Nanobody replacements against a Streptomyces SRPBCC protein

A loop tryptophan is the most distinctive residue of this site on an SRPBCC domain-containing protein from Streptomyces. It follows a pair of glutamates and lies near a proline-rich loop and a helix. The binder is a 112-residue nanobody.

Target sequence: MPEDTLQPHGFTVHRTYPATTQEVFDAFLAVYGPQPEEWVLESQLDLRPGGRWWLRFAPPGVEPFTEDRRLTVVDPPGLLRYTARIDAPGNPAYETDVTLELTATPDGQTRLALTQTGFPDSELARIFEENWPGVLELAAQRLA

Starting nanobody: EVQLVESGGGLVQAGGSLRLSCVASGILLLTRVMAWYRQPPGNERDWVATIFLAWKSYADSVKGRFTVSRDNAKNTLYLQMNSLEPEDTATYYCWDRRTNIWGQGTLVTVSS

The predicted pose of the binder on its target:
């Protein structure tokens, strides 16, 4: 039991986009719009501090799971923070913290840093860290 | 244009292993729903495995024996096949769901 609480796990991923910070912010939100033929079955977003962002996912061949997000900071276009409670078959539900930071570069691009922390173990953190590059590429495809 | 090219098939004894490759051009595999299918002689194509982002799924008949994976730097999809059985004999295809494009296939023959 004490070993389970030694340290929370987390990561930061980075991506640069050839777009403004506002465009990237909007694309990040749009990736989680409803896409029932792909992976996002339901998405309900109240984009304000204290608002809820409830998501139900069903990636191909995966049992549906939910992410119940509570927005703690909403400062577009440069900052979004939320808690994310993940409830998936086979695991006790757990809660993480996500911070999205967008910074304009001198050449007119946007540097994204996404930090997620609070995972109960390193394997769960690794799963999310492996998924983020693809999610961020989906955002890039919406900007093109 | 999108092209998918499978390789790595061959003749192998039951209990053996093979790794199939599918090299993609014209798309980035990282964001695609990609799948492996197989067509046993004289039969329809059967689903084997799917990969999307880091999520993977498998047909019951291959769970625990086959692993799908992707090398993003090489834009290549893999199917690692272990503990092969004669019933695994088939032509194996990779498939991009968005374009509905198939590769030409690679033949796997498992001898008893």
């Amino acid at each position: 039991m004490p070993e389970d609480t030694l340290q929370p796990h987390g990561f930061t991923v980075h991506r640069t986009y050839p777009a403004t910070t506002q465009e990237v912010f909007d694309a990040f939100l749009a990736v989680y719009g409803p896409q029932p033929e792909e992976w996002v079955l339901e998405s309900q977003l109240d984009l304000r501090p204290g608002g809820r962002w409830w998501l139900r996912f069903a990636p191909p061949g995966v049992e549906p799971f939910t992410e119940d997000r509570r927005l703690t900071v909403v400062d577009p276009p440069g900052l979004l923070r939320y808690t994310a409670r993940i409830d998936a078959p086979g695991n006790p539900a757990y809660e993480t913290d996500v911070t999205l930071e967008l910074t304009a570069t001198p050449d007119g691009q946007t540097r994204l840093a996404l930090t997620q922390t609070g995972f109960p173990d390193s394997e769960l953190a690794r799963i999310f860290e492996e998924n983020w590059p693809g999610v961020l590429e989906l955002a890039a495809q919406r900007l093109a | 244009e999108v092209q998918l090219v499978e390789s790595g098939g061959g003749l192998v004894q039951a209990g053996g292993s093979l790794r199939l490759s599918c090299v993609a051009s014209g798309i980035l595999l990282l964001t695609r729903v990609m799948a492996w299918y197989r067509q046993p002689p004289g039969n329809e194509r059967d689903w084997v495995a799917t990969i999307f982002l880091a999520w993977k799924s498998y047909a019951d008949s291959v769970k625990g024996r086959f692993t799908v994976s992707r090398d993003n730097a090489k834009n290549t999809l893999y199917l690692q096949m272990n503990s092969l059985e004669p019933e695994d004999t088939a032509t194996y295809y990779c498939w991009d769901r968005r374009t509905n494009i198939w590769g030409q296939g690679t033949l796997v023959t498992v001898s008893s």

Numbering is sequential along each chain, not by an antibody scheme. All structures here are predicted, and every effect comes from a computed assessment of the interface rather than an experiment.

At the start, the nanobody's CDR1 lies along the target helix at Gly134, Glu137, Leu138 and Gln141. CDR2 spans target Trp39, the Pro59 to Val62 loop, Phe65 and Asn131, while CDR3 reaches the backbone of target Glu37. Each mutant is compared with the working design, the best so far.

The first mutant combines Leu53Phe and Ser57Phe, and predicted binding is improved. Both lie in CDR2. Leu53 meets only target Gly134, whereas Phe53 also reaches Trp39, Val135 and Leu138, with a backbone hydrogen bond to Asn131. Phe57 trades the serine's contact with target Gly61 for Pro59, Val62, Phe65, Ala88 and Pro89. The nanobody resettles, bringing framework Trp47 against target Pro60 and Gly61. Burial of nonpolar surface probably explains the gain, though the two rings cannot be credited separately. This becomes the working design.

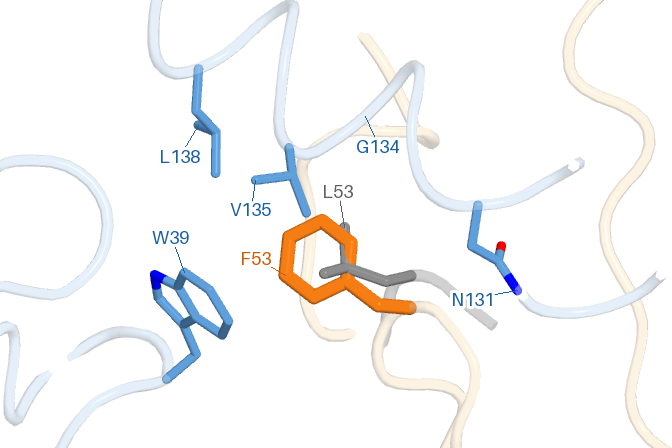
Leu53Phe with target Trp39, Gly134, Val135 and Leu138 in blue, the old side chain in gray and the new in orange, the old binder overlaid on the new pose. In every panel, a dashed line is a polar contact in that particular model; the discussion ignores those that don't recur across predictions.

Val33Thr, in CDR1, is predicted to be neutral. Valine touches target Glu38, Trp39 and Pro60, while the similarly shaped but more polar threonine keeps only Pro60. The lost contacts seem to matter little, and valine stays.

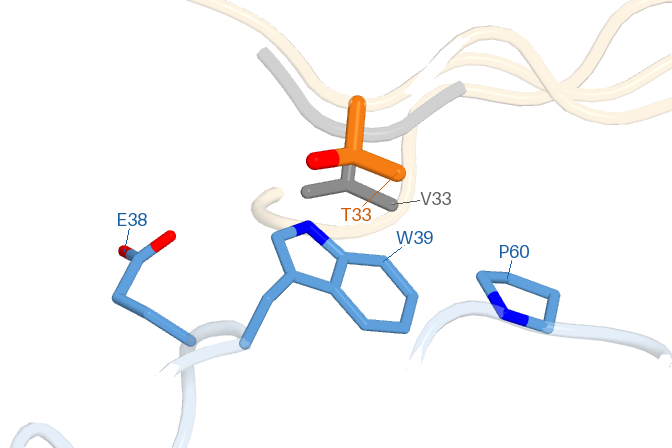
Val33Thr with target Glu38, Trp39 and Pro60.

Phe57Trp with Arg98His underperforms in silico and is dropped. The larger ring keeps target Pro59, Val62 and Phe65, but exchanges packing against Ala88 and Pro89 for a hydrogen bond to the Pro89 backbone. In CDR3, histidine still hydrogen-bonds to target Glu38 but lacks arginine's salt bridge. Either loss could be responsible.

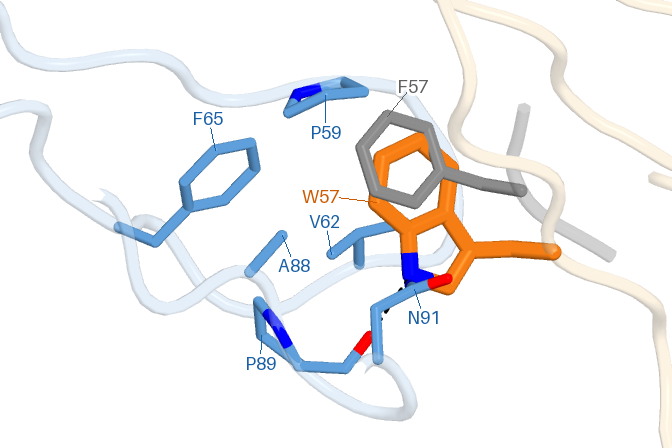
Phe57Trp with target Pro59, Val62, Phe65, Ala88 and Pro89.

With Val33His, predicted binding is unchanged. Histidine retains target Glu38 and Trp39 and gives up Pro60, the reverse of threonine. The position appears tolerant, and the working design stands.

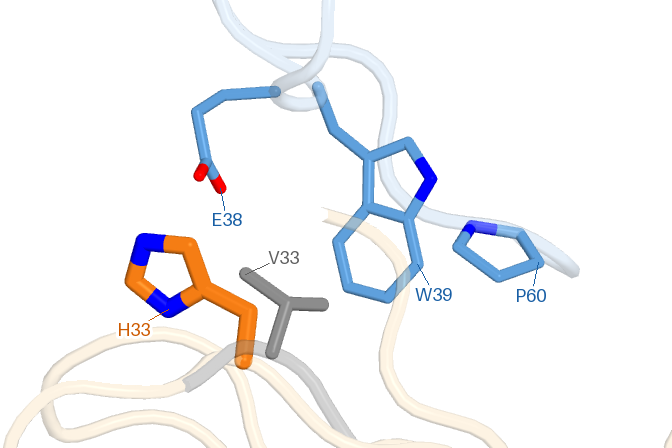
Val33His with target Glu38, Trp39 and Pro60.

Leu30Ile together with Trp55Phe is predicted to be beneficial. In CDR1, isoleucine adds target Pro133 to the existing Gly134 contact. In CDR2, the smaller ring keeps target Ile86 and Ala88, leaves the target's Phe57 and Phe65, and finds Phe128. Either may fit its nonpolar surroundings better, and both are carried forward.

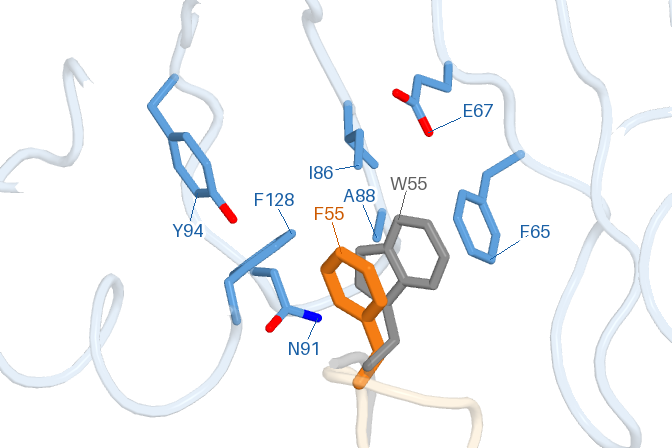
Trp55Phe with target Phe65, Ile86, Ala88 and Phe128.

Phe55Leu reduces predicted binding. Leucine meets target Phe65, Ala88 and Asn91 but loses Ile86 and Phe128, and CDR1 gives up contacts with the helix. Although hydrophobic, it apparently suits this hollow less well, so phenylalanine stays.

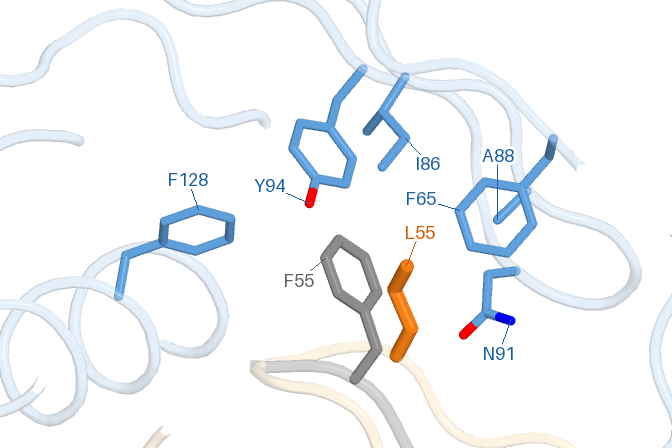
Phe55Leu with target Phe65, Ile86, Ala88, Asn91 and Phe128.

The pair Phe57Ile and Arg98Lys is neutral in silico. Isoleucine holds the ring's target partners except Ala88, and lysine preserves the salt bridge to target Glu38. Hydrophobic bulk and positive charge, respectively, may be enough here. Neither is adopted.

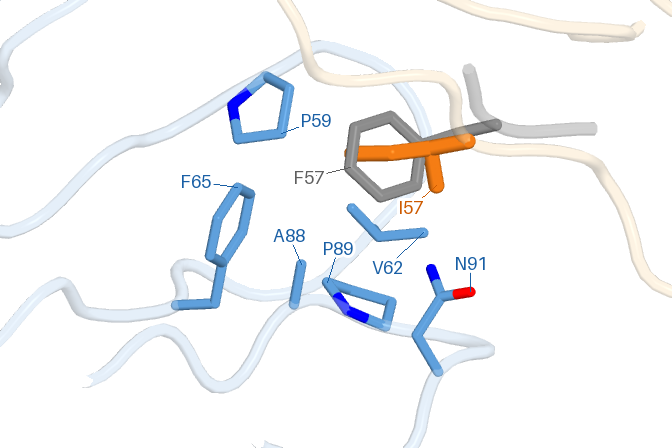
Phe57Ile with target Pro59, Val62, Phe65, Ala88 and Pro89.

Phe53Leu with Phe57Arg is predicted to be strongly deleterious and is discarded. Leucine keeps target Trp39 but loses Val135 and Leu138. Arginine abandons the nonpolar patch for target Gly61, and the nanobody moves, pulling its Trp47 off the Pro60 loop. Both hydrophobic footholds are eroded at once, so their shares are unclear.

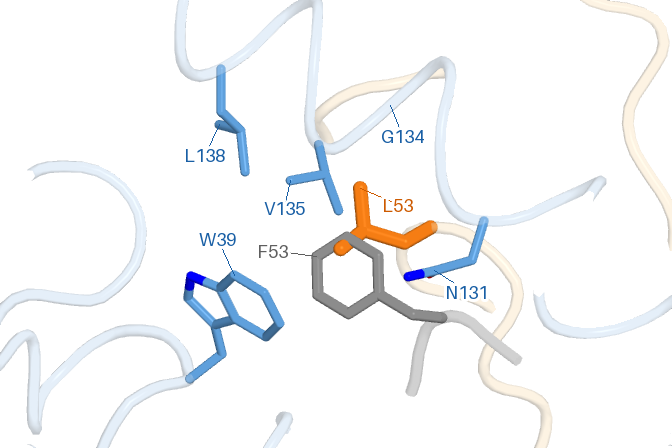
Phe53Leu with target Trp39, Asn131, Gly134, Val135 and Leu138.

Ile30Thr with Arg98Lys lowers predicted binding and is set aside. Threonine swaps target Pro133 for Asn131, and the binder's Phe53 loses target Leu138. Lysine again keeps the Glu38 salt bridge, so suspicion falls on the polar threonine, although it is not tested alone.

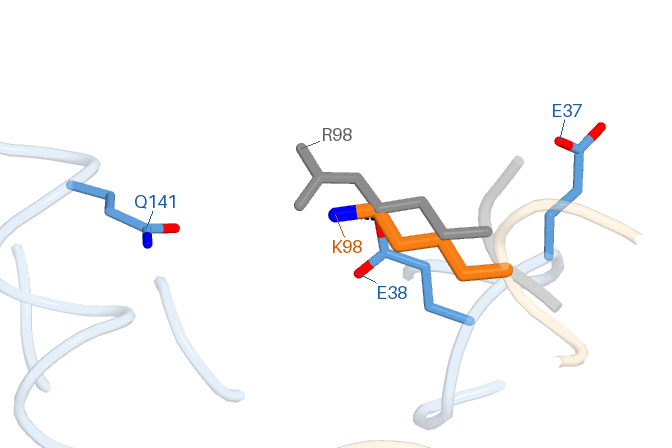
Arg98Lys with target Glu37, Glu38 and Gln141.

Phe55Tyr leaves predicted binding unchanged. The ring still rests against target Ile86 and Ala88, though no longer Phe128. The hydroxyl seems tolerated without adding anything, and phenylalanine is retained.

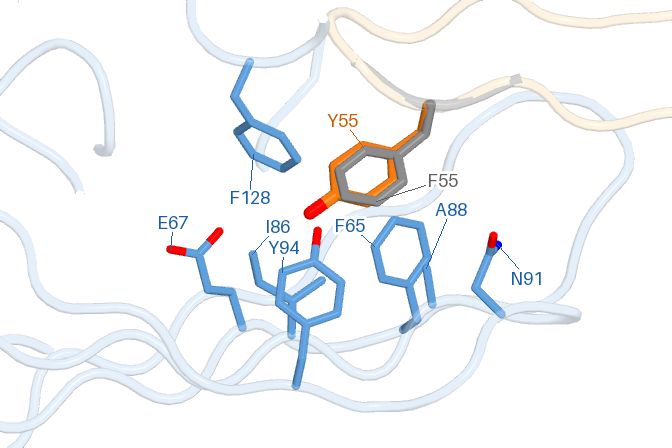
Phe55Tyr with target Ile86, Ala88 and Phe128.

Phe57Lys underperforms badly in silico and is dropped. Lysine touches only target Gly61, leaving Pro59, Val62, Phe65, Ala88 and Pro89. As in the arginine mutant, the nanobody reorients and its Trp47 disengages. This lone replacement suggests that the patch cannot pay the cost of burying a charge.

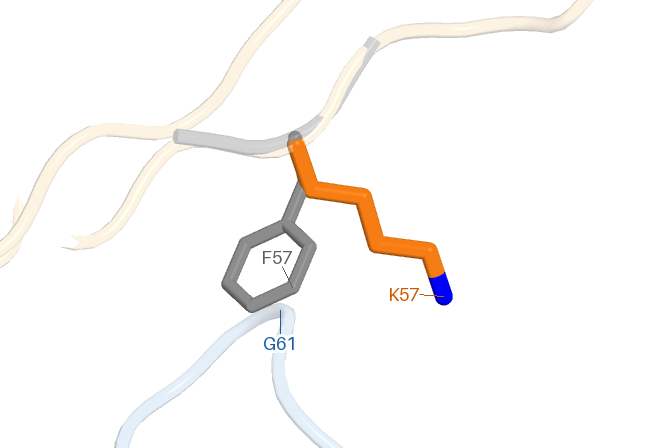
Phe57Lys with target Gly61, the old binder overlaid on the new pose.

With Phe55Ser, predicted binding falls sharply. Serine only grazes target Ala88 and Asn91, losing Ile86 and Phe128. A small polar side chain presumably leaves the hollow unfilled, and the working design is kept.

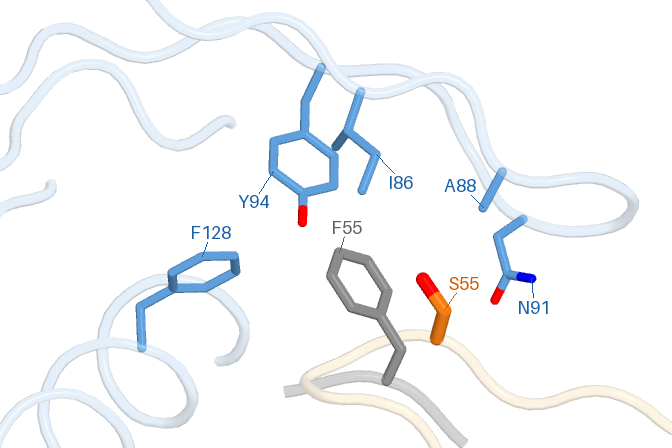
Phe55Ser with target Ile86, Ala88, Asn91 and Phe128.

Thr50Arg with Phe55Tyr is predicted to be highly deleterious. Thr50, in CDR2, sits against target Pro60 and hydrogen-bonds to its backbone, whereas arginine hardly engages that loop. The nanobody is displaced, its Trp47 comes away, and the tyrosine lands on target Pro59, Val62 and Phe65. Since tyrosine alone is neutral, the long, charged arginine is the likely cause. Neither is kept.

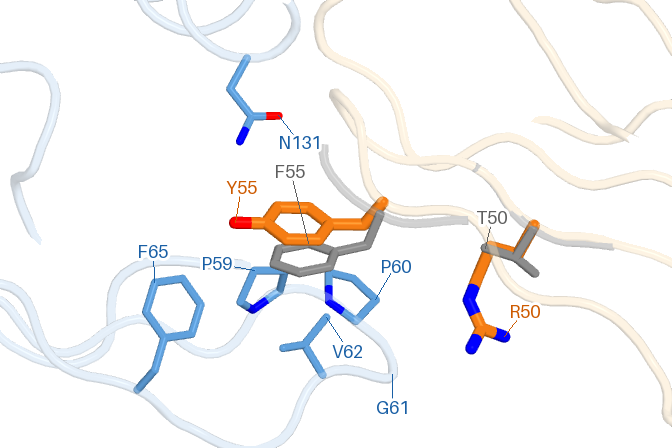
Thr50Arg and Phe55Tyr with target Pro59, Pro60, Gly61, Val62 and Phe65, the old binder overlaid on the new pose.

Leu28Asn greatly reduces predicted binding. This CDR1 leucine lies against target Glu137, while asparagine finds no lasting partner, and the binder's Ile30 and Thr31 also lose helix contacts. The effect is large for so modest a contact, so leucine may also support the shape of CDR1. It stays.

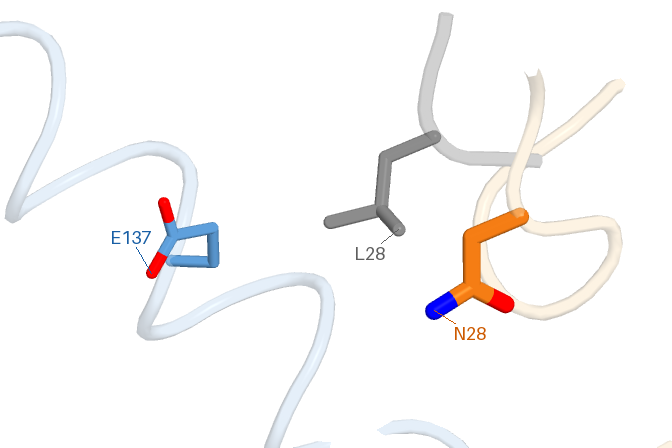
Leu28Asn with target Glu137.

Lys56Ile outperforms the working design in silico and replaces it. Neither side chain at this CDR2 position makes a persistent target contact, but neighboring Phe55 now reaches target Phe65. The branched residue might favor a useful loop conformation, though the contacts do not really explain the gain.

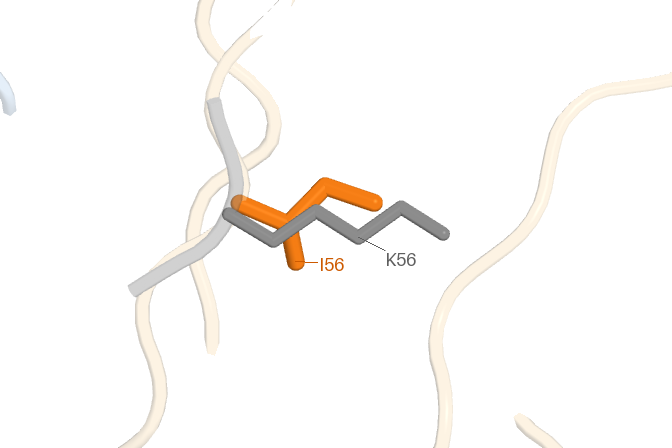
Lys56Ile, with no target residue near enough to be drawn.

Phe52Leu with Phe55Pro is predicted to be deleterious and is not retained. In CDR2, leucine keeps the ring's partners, the target's Trp39, Phe57, Pro59 and Phe65. Proline loses target Phe65, Ile86, Ala88 and Phe128 and merely brushes Asn91. The vacated hollow is the likelier cause, and proline may also constrain the loop.

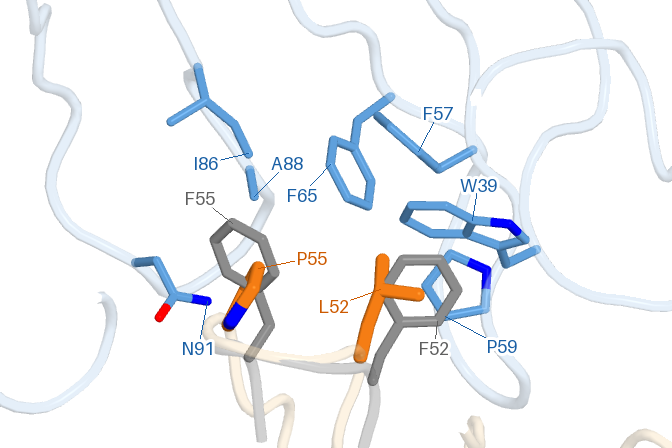
Phe52Leu and Phe55Pro with target Trp39, Phe57, Pro59, Phe65, Ile86, Ala88 and Asn91.

For Ile30Tyr with Thr50Gly, predicted binding is reduced, and both are dropped. Tyrosine keeps target Pro133 and Gly134 and adds Glu137. Glycine loses the hydrogen bond to target Pro60 and most of the packing there. That loss plausibly dominates, but the pair does not separate the effects.

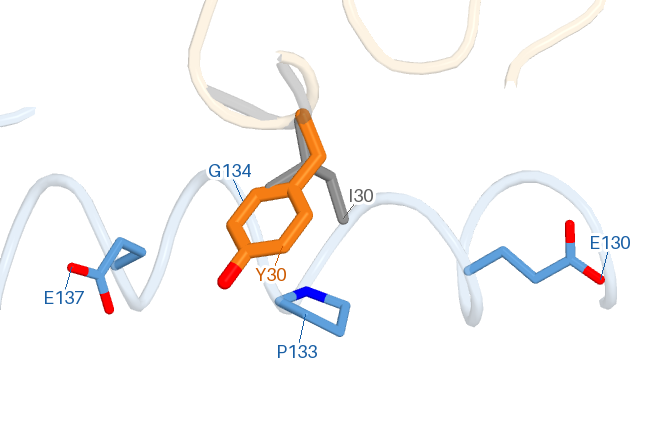
Ile30Tyr with target Glu130, Pro133, Gly134 and Glu137.

Phe55Ile is predicted to be neutral, so phenylalanine stays. Isoleucine keeps target Phe65 and Ala88 but loses Ile86 and Phe128, while the binder's Ala54 gains target Ile127. A ring is apparently not essential. The contacts do not explain why isoleucine fares better than leucine did, though the background now includes Ile56.

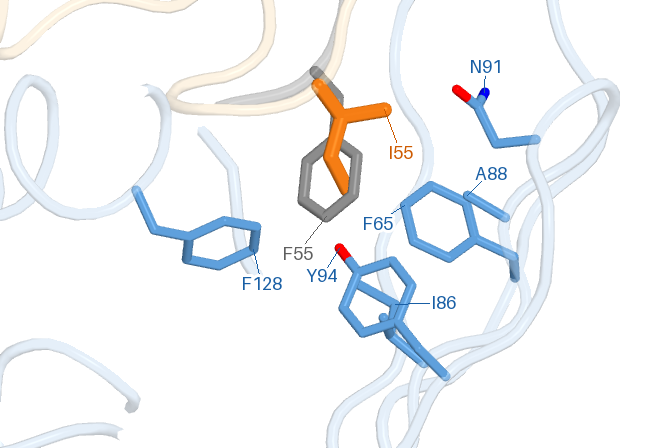
Phe55Ile with target Phe65, Ile86, Ala88 and Phe128.

The best design overall carries Leu30Ile, Leu53Phe, Trp55Phe, Lys56Ile and Ser57Phe. Its predicted binding is far better than the starting nanobody's, and its interface is modelled with confidence.

Final nanobody: EVQLVESGGGLVQAGGSLRLSCVASGILLITRVMAWYRQPPGNERDWVATIFFAFIFYADSVKGRFTVSRDNAKNTLYLQMNSLEPEDTATYYCWDRRTNIWGQGTLVTVSS

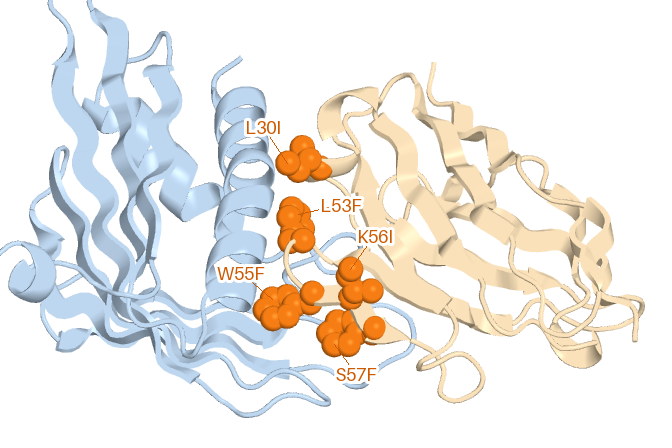
The final complex, with the target in pale blue, the binder in pale orange and the side chains that differ from the start as orange spheres.

The predictions favor a hydrophobic CDR2 at the center of this interface. Binder Phe52 and Phe53 both meet target Trp39, with Phe53 extending to Val135 and Leu138. Position 57 suits phenylalanine, and probably isoleucine, against target Pro59, Val62, Phe65 and Pro89. Position 55 takes phenylalanine, tyrosine or isoleucine near target Ala88, while leucine does less well. Isoleucine is preferred to lysine at 56, apparently indirectly.

Around that core, the models favor binder Thr50 and Trp47 against the target's Pro60 loop, Leu28 and probably Ile30 along the helix, and a positive charge at 98 facing target Glu38. Position 33 is permissive. They disfavor a positive charge at 57, serine at 55 and asparagine at 28, and, on the evidence of paired replacements, proline at 55 and arginine or glycine at 50.